Student: The target is a DUF4440 domain-containing protein from Bacillales, possibly just one domain of it: MSNQEDLKAIGTLFARLNDAWNKGDGEAYGNCFTEDADYVTFLGQHLKGRKQIADVHQMLFNGPLKGSVLEYSSLSDLQPRFIAPDAAIVHAIGEVRLAEQAYDPNDRGSINTNVVVKQKGEWKLTAFHNCRIQPMPQGKR

The starting design is a 65-residue minibinder: SLSDLEIFVNVLGIHFNIYRNPEKAIEIAEELLKKVKDPELREVLERLYRKAVEEKARQEEEKRQ

The two are predicted to dock like this:
């Protein structure tokens, strides 16, 4: 019931999210979210609710993202900012690597802003907004 | 015919793959172009296809160096 227990639980939540991706499990991925969660992809596409989040990610894992790996750079140090006893804002930086991927120095991953809430003793994401991290303009001949 | 959701997922898939695995991005774009008839969406897909082909060529040139 301390803030430390909530910090640990939020860390576990993001670890579950990461694990679901790496297993290609859209249902487990969606279960990290509240039923009415809002999910904005890096293209600005708005997924509405747990079911759509799960279904879209299962389709991705069965097709374009089959065998992909999500690596959050700092799961042990997310530093949630509590805006209420049962609500926090979390920023996470993650990189998706494909199964047969050539290295791309211009792909620096994504930063996402998340709102997490505690409902019935359980922390879940209720908002997720993803933004690709752009490379610095670098141009030498 | 493809549903709007399937088109949405595959367009997202092209964007994920275009720099990471351009061969996969090309494959996805080609399959969509066989099925999509809407002219505006076809123009977007053709642009993404060309970008993926160019990226594949760029990566192949770098492997030779």
């Amino acid at each position: 019931m301390s803030n430390q227990e909530d910090l640990k639980a939020i860390g576990t939540l993001f670890a579950r999210l990461n694990d679901a991706w790496n297993k290609g499990d859209g249902e487990a991925y969606g279960n990290c979210f509240t039923e009415d969660a809002d999910y904005v992809t890096f293209l600005g596409q708005h997924l509405k609710g747990r079911k759509q989040i799960a279904d879209v990610h299962q389709m991705l894992f069965n097709g374009p993202l089959k065998g992909s790996v999500l690596e959050y750079s700092s799961l042990s140090d997310l530093q949630p900012r509590f805006i209420a006893p049962d609500a926090a804002i979390v920023h996470a930086i993650g990189e998706v690597r494909l199964a047969e991927q050539a290295y791309d120095p211009n792909d620096r991953g994504s930063i996402n802003t998340n709102v997490v809430v505690k409902q019935k003793g359980e922390w879940k994401l209720t908002a997720f907004h993803n933004c690709r991290i752009q490379p610095m303009p670098q141009g030498k001949r | 015919s493809l549903s709007d959701l399937e088109i949405f997922v595959n367009v997202l898939g092209i964007h994920f793959n275009i720099y990471r695995n351009p061969e996969k991005a090309i494959e996805i774009a080609e399959e969509l172009l066989k099925k999509v008839k809407d002219p505006e969406l076809r123009e977007v897909l053709e642009r993404l296809y060309r970008k993926a082909v160019e990226e594949k060529a760029r990566q192949e040139e770098e492997k030779r160096q």

How does it sit on the target?

Tutor: The predictions give it no dependable placement. Every structure and outcome we discuss is computed, and none rests on a binding measurement. Each design is compared with the template, meaning the best design so far.

Student: Is binding lost with Phe8His + Arg20Leu in the binder?

Tutor: Yes, predicted binding declines. Position 8 is in the first helix and position 20 in the loop after it. Neither design has a reliable placement, so contacts cannot explain the decline or assign it to either replacement. The starting design remains the template.

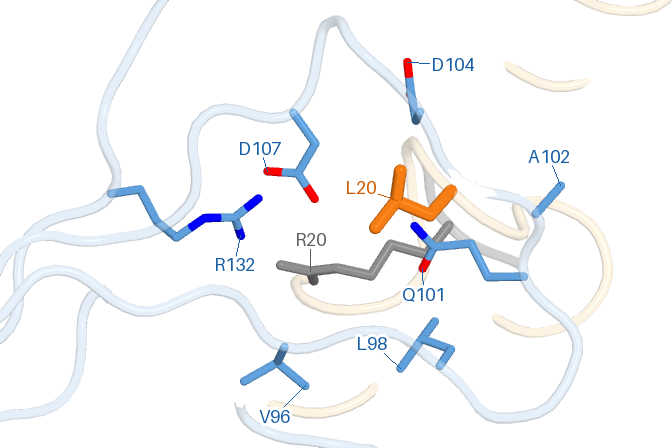
Arg20Leu near target Val96, Gln101, Asp107 and Arg132, with the old side chain gray, the new one orange and target residues blue. The close-ups each come from a single predicted structure, whose polar contacts are dashed; a bond that most other predictions lack is treated as absent in the text.

Student: Can I order Tyr19Lys without worrying about losing binding?

Tutor: Yes, binding is predicted to improve. The binder now takes a definite position, with Lys19 in the loop just grazing target Ala102 and Asp104. A positive charge may suit the nearby aspartate, though such faint contact explains little. This becomes the template.

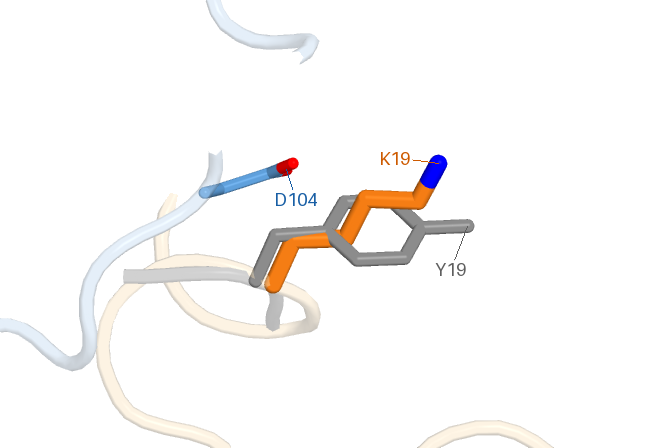
Tyr19Lys beside target Asp104.

Student: How would you rate Arg20Met for affinity: positive, negative or null?

Tutor: Strongly negative, by prediction. In the template, Arg20 forms a salt bridge with target Asp107, hydrogen-bonds to the Val96 backbone and rests against Gln101, although it lies near the like charge of Arg132. Methionine cannot supply those polar interactions, which may be why the placement becomes uncertain. Arg20 stays.

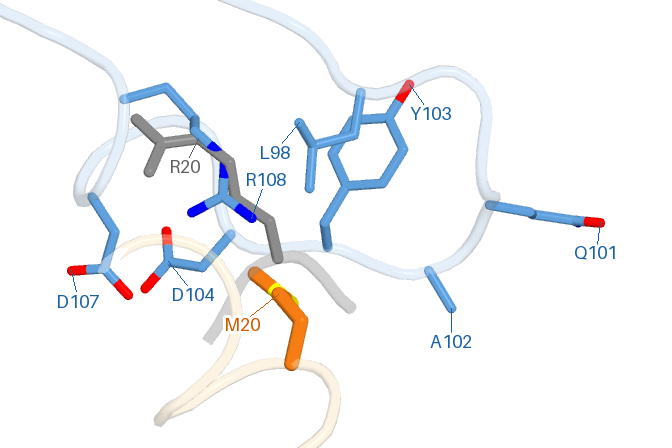
Arg20Met near target Leu98, Gln101, Asp104 and Asp107.

Student: Does Phe8Ile do anything to binding at all?

Tutor: Yes, it greatly strengthens predicted binding. Phe8 lies against target Gln45, while Ile8 reaches both Gln45 and Leu47 on that strand. The compact, branched side chain probably fits there better than a flat ring. Binder Leu5 loses contact with target Met59, but the design comes out well ahead and becomes the template.

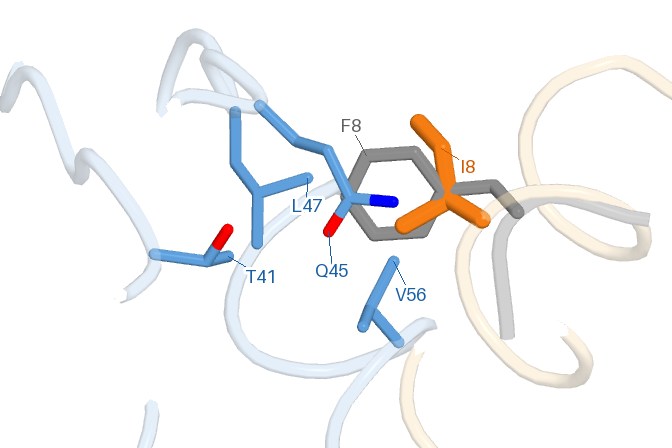
Phe8Ile among target Thr41, Gln45, Leu47 and Val56.

Student: Does binding suffer with His15Tyr + Arg20Phe?

Tutor: Yes, it falls sharply in the prediction. Tyr15, in the first helix, meets target Phe42 and Leu43 as histidine does. Phe20 keeps contact with Gln101 but gives up arginine's salt bridge and hydrogen bonds. Binder Phe16 trades target Leu98 for Phe42, and binder Asn17 loses its hydrogen bond to the target's Pro64 backbone. Either replacement could be responsible, and neither is kept.

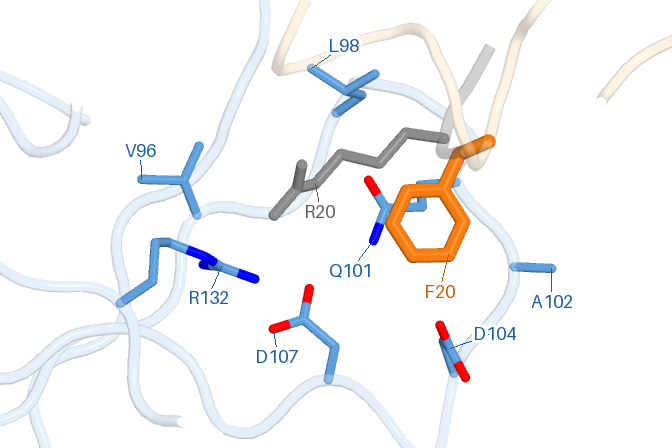
Arg20Phe near target Val96, Gln101, Asp107 and Arg132.

Student: Is Leu5Pro safe to order?

Tutor: No, expect a large drop in binding. Leu5, early in the first helix, lies against Gln52 and Val56 of a target helix, whereas proline keeps only Val56. New backbone hydrogen bonds and a contact with Phe42 appear, but binder His15 leaves Leu43, Phe16 leaves Val96, and Asn17 loses its bond. Proline's shorter reach and constrained backbone may reseat the helix. Leu5 stays.

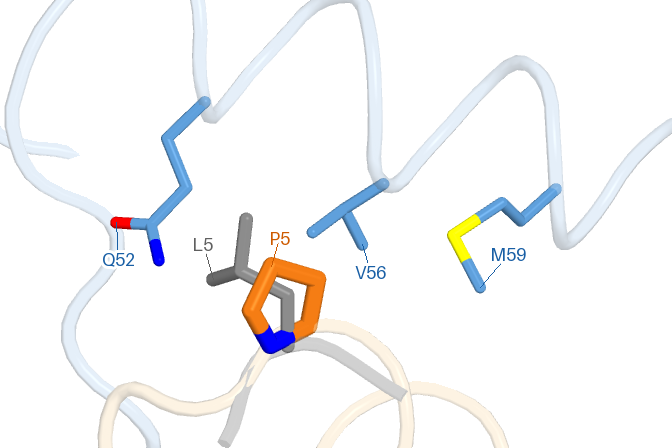
Leu5Pro facing target Gln52, Val56 and Met59.

Student: Is Phe16Tyr + Arg20Phe positive, negative or null for affinity?

Tutor: Positive, the predictions say. In the first helix, Phe16 touches target Leu65, Val96 and Leu98. Tyr16 keeps Leu65 and Val96 and exchanges Leu98 for Phe42. Phe20 lies against Gln101 and Asp104, giving up arginine's polar bonds but also its possible repulsion from Arg132. So the salt bridge is dispensable in this combination, although neither replacement can be credited separately. Both enter the template.

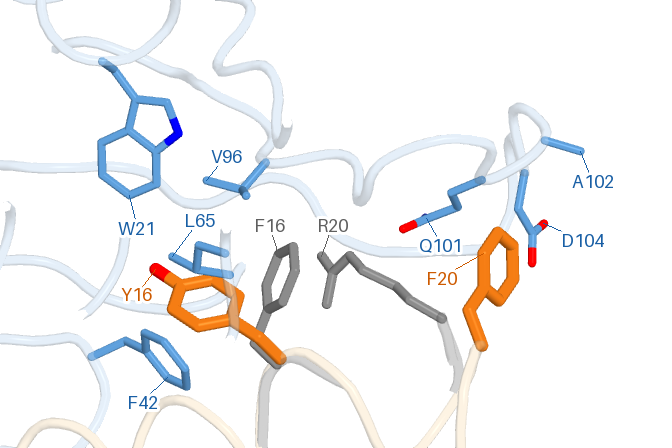
Phe16Tyr + Arg20Phe with target Phe42, Leu65, Val96, Gln101 and Asp104.

Student: Does His15Tyr + Lys35Arg have any effect?

Tutor: Yes, it weakens modelled binding. Position 35, in the second helix, has no lasting target contact with either side chain. Tyr15 still meets Phe42 and Leu43, but binder Leu12 loses target Gln45. The larger ring may nudge the helix, though this pair cannot establish that. The template is unchanged.

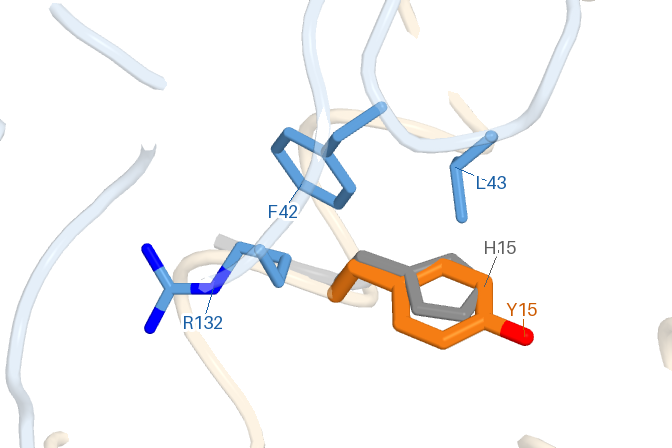
His15Tyr beside target Phe42, Leu43 and Arg132.

Student: Is any binding lost with Glu40Arg?

Tutor: No, it is predicted to be about preserved. Position 40 is in the third helix, and neither glutamate nor arginine engages the target consistently, which probably explains why reversing the charge matters so little. The template keeps Glu40.

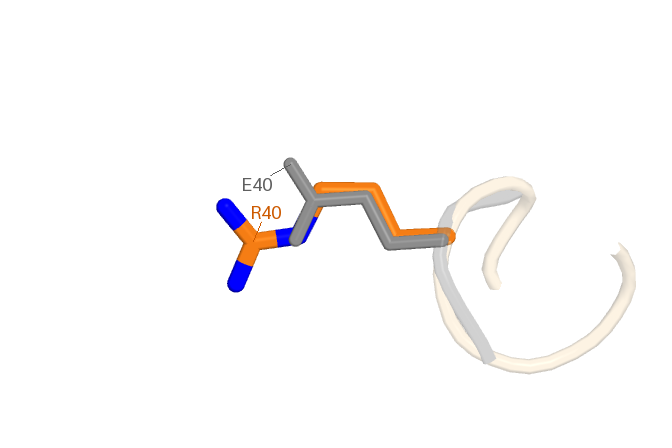
Glu40Arg, with no target residue close enough to be drawn.

Student: Could I order Leu12Phe and count on keeping binding?

Tutor: No, predicted binding drops steeply. Leu12 sits in the middle of the first helix, nestled among target Thr41, Phe42, Leu43, Gln45 and Leu60. With phenylalanine, the binder has no trustworthy placement. The ring is presumably a poor shape for a hollow that leucine fills well, so Leu12 stays.

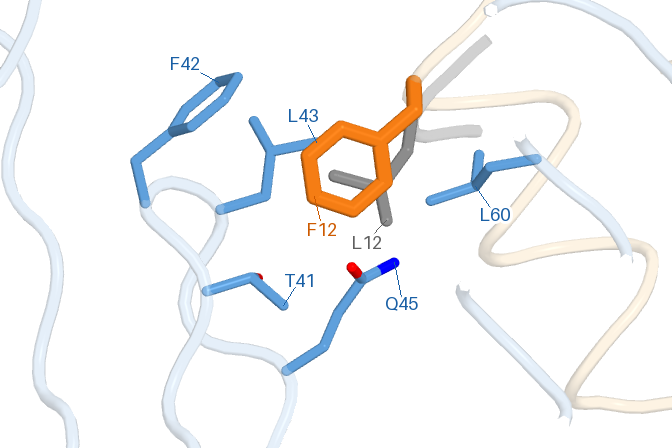
Leu12Phe among target Thr41, Phe42, Leu43, Gln45 and Leu60.

Student: What rating does His15Tyr + Glu40Arg get for affinity?

Tutor: Negative, as computed. Arg40 still makes no steady contact, and Tyr15 keeps Phe42 and Leu43, but binder Leu12 loses Gln45 and Asn17 loses its bond to Pro64. Since Glu40Arg alone is about neutral, tyrosine is the likely cause, perhaps by displacing its neighbours. Neither replacement is kept.

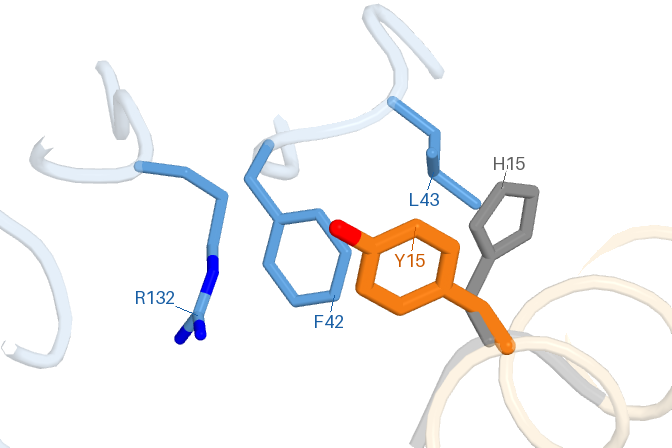
His15Tyr near target Phe42, Leu43 and Arg132.

Student: Does Ile8Leu + Leu12Ile do anything, given that the side chains are isomers?

Tutor: Yes, it weakens binding in the prediction. Leu8 keeps target Gln45 but misses Leu47. Ile12 keeps Phe42 and Leu60 but loses Thr41, Leu43 and Gln45. Binder Val11 gains contact with Leu43, while the Asn17 bond disappears. Where a side chain branches seems to matter, though we cannot divide the loss between these positions. The template stands.

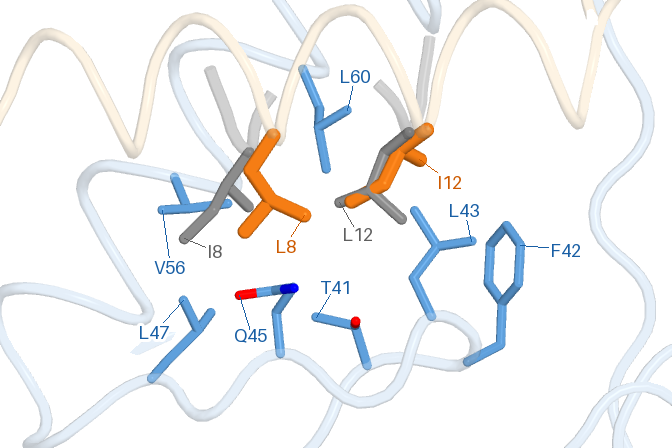
Ile8Leu + Leu12Ile with target Phe42, Leu43, Gln45, Leu47 and Leu60.

Student: Do we lose binding with Val11Ala?

Tutor: Yes, it is expected to decline. Val11, in the first helix, only brushes target Leu43 and Gln45, and alanine brushes just Leu43. Yet binder Ile8 loses Leu47, Leu12 loses Gln45 and His15 loses Leu43, while binder Leu48 picks up Leu43. Valine may help seat its neighbours despite touching so little itself. It stays.

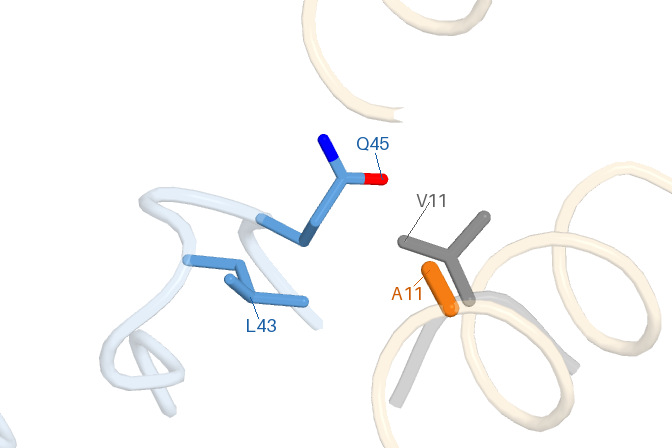
Val11Ala beside target Leu43 and Gln45.

Student: Can I order Val11Ala + Leu12Phe without concern?

Tutor: No, a large loss of binding is predicted. Ala11 hardly reaches Leu43. Phe12 does find a place here, retaining leucine's partners except Gln45, and binder Tyr16 gains Leu98. However, binder Val9 leaves Val56, His15 leaves Leu43, and the Asn17 bond goes. Each replacement is unfavorable alone, and shrinking the neighbour does not rescue the ring. Neither is kept.

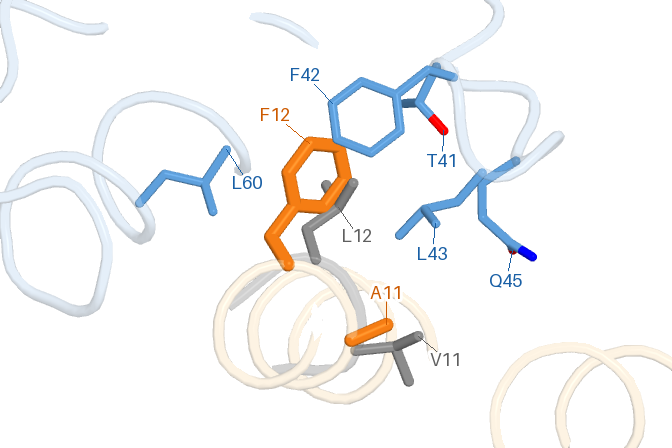
Val11Ala + Leu12Phe with target Thr41, Phe42, Leu43, Gln45 and Leu60.

Student: Would you rate Val11Thr positive, negative or null?

Tutor: Negative for predicted affinity. Threonine sits more firmly against target Leu43 than valine does, and binder Lys19 gains a salt bridge with Asp104. But Leu12 loses Gln45 and Asn17 loses its bond to Pro64. Threonine is close to valine in shape, so its polar hydroxyl may be what suits this edge less. Val11 remains.

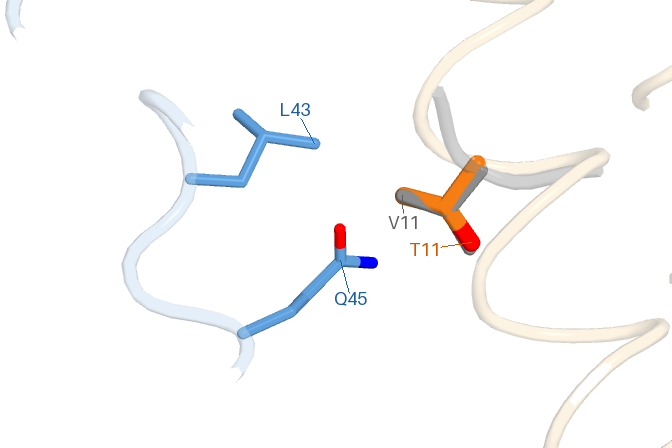
Val11Thr next to target Leu43 and Gln45.

Student: Does Leu5Gly affect binding at all?

Tutor: Yes, it weakens modelled binding a great deal. Leucine's contacts with target Gln52 and Val56 vanish, and glycine only skims Met59. Glycine also tends to loosen helices. Together with the proline result, this suggests the position needs a substantial, helix-friendly side chain. Leu5 stays.

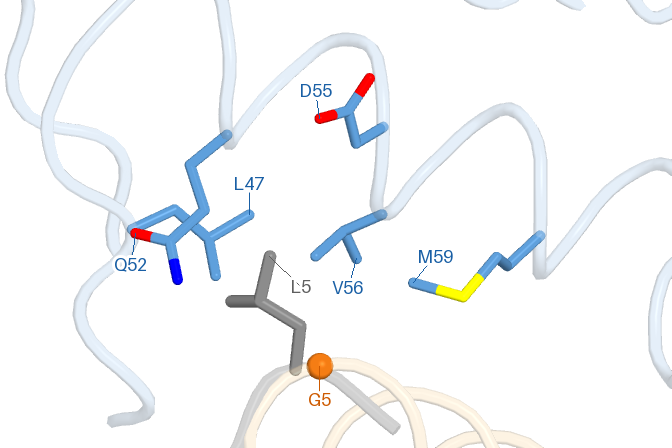
Leu5Gly facing target Gln52, Val56 and Met59.

Student: Is binding lost with Ile14Val + His15Tyr?

Tutor: Yes, by a wide margin in the prediction. Position 14, in the first helix, has no persistent target contact either way. Tyr15 keeps Phe42 and Leu43 and now touches and hydrogen-bonds to Arg132. Binder Leu5 gains Met59, and Ile8 gains a backbone hydrogen bond to Gln45. Yet Leu12 again loses Gln45, and the Asn17 bond is gone. The added contacts do not explain so large a fall, and Val14's share is unknown. The template holds.

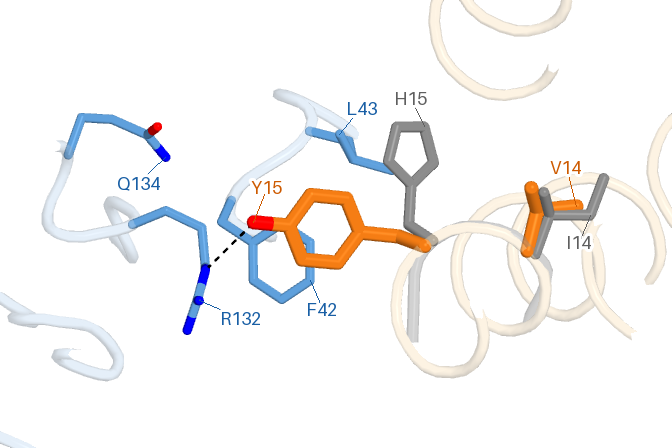
Ile14Val + His15Tyr with target Phe42, Leu43 and Arg132.

Student: Can I order Gly13Leu without risking binding?

Tutor: No, binding is expected to fall a long way. Gly13, in the first helix, lightly touches target Pro64, and with leucine the binder no longer settles into a clear position. The helix probably passes too close to the target here to admit a bulky side chain. Gly13 stays.

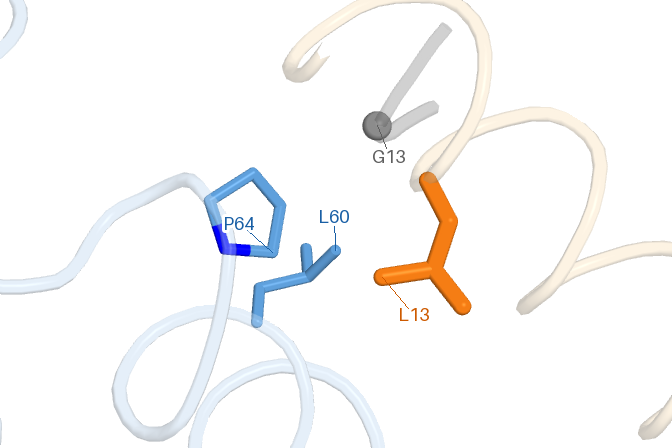
Gly13Leu near target Leu60 and Pro64.

Student: Which design is best overall?

Tutor: The one carrying Phe8Ile + Phe16Tyr + Tyr19Lys + Arg20Phe. It has a confidently modelled interface and far better predicted binding than the start: SLSDLEIIVNVLGIHYNIKFNPEKAIEIAEELLKKVKDPELREVLERLYRKAVEEKARQEEEKRQ

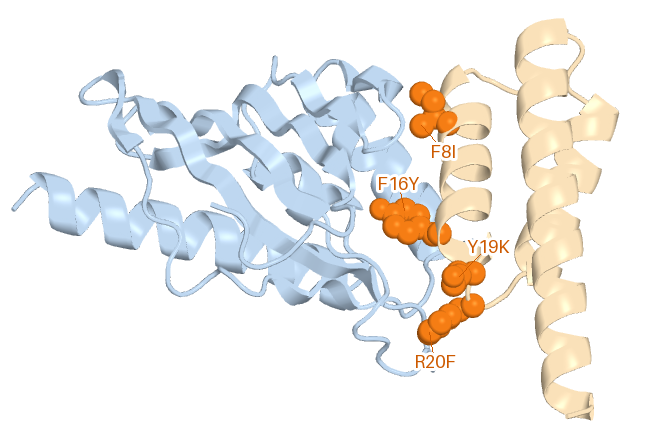
The final complex, with the target pale blue, the binder pale orange and the side chains that differ from the start as orange spheres.

Student: So what does this target want from a binder?

Tutor: The predictions favor one closely fitted, largely hydrophobic helix face. Binder Leu5 covers target Gln52 and Val56, branched Ile8 reaches Gln45 and Leu47, and Val9 lies against Val56, Met59, Leu60 and Pro64. At the centre, Leu12 fills the hollow formed by Thr41, Phe42, Leu43, Gln45 and Leu60, with nonpolar Val11 on one side and tiny Gly13 on the other.

Further along, they favor His15 against Phe42 and Leu43, and Asn17 bonding to the Pro64 backbone, although Asn17, like Val9, is never itself replaced. Aromatic Tyr16 and Phe20 are favored as a pair, the first against Phe42, Leu65 and Val96, the second against Gln101 and Asp104. Lysine is preferred to tyrosine at 19, near that aspartate.

They argue against proline or glycine at 5, phenylalanine at 8 or 12, swapping the isomers at 8 and 12 together, alanine or threonine at 11, and bulk at 13. Methionine at 20 fares badly, and so does every combination containing Tyr15. Above all, they favor preserving the fit along the helix, since a new hydrogen bond or salt bridge elsewhere does not appear to make up for disturbing it.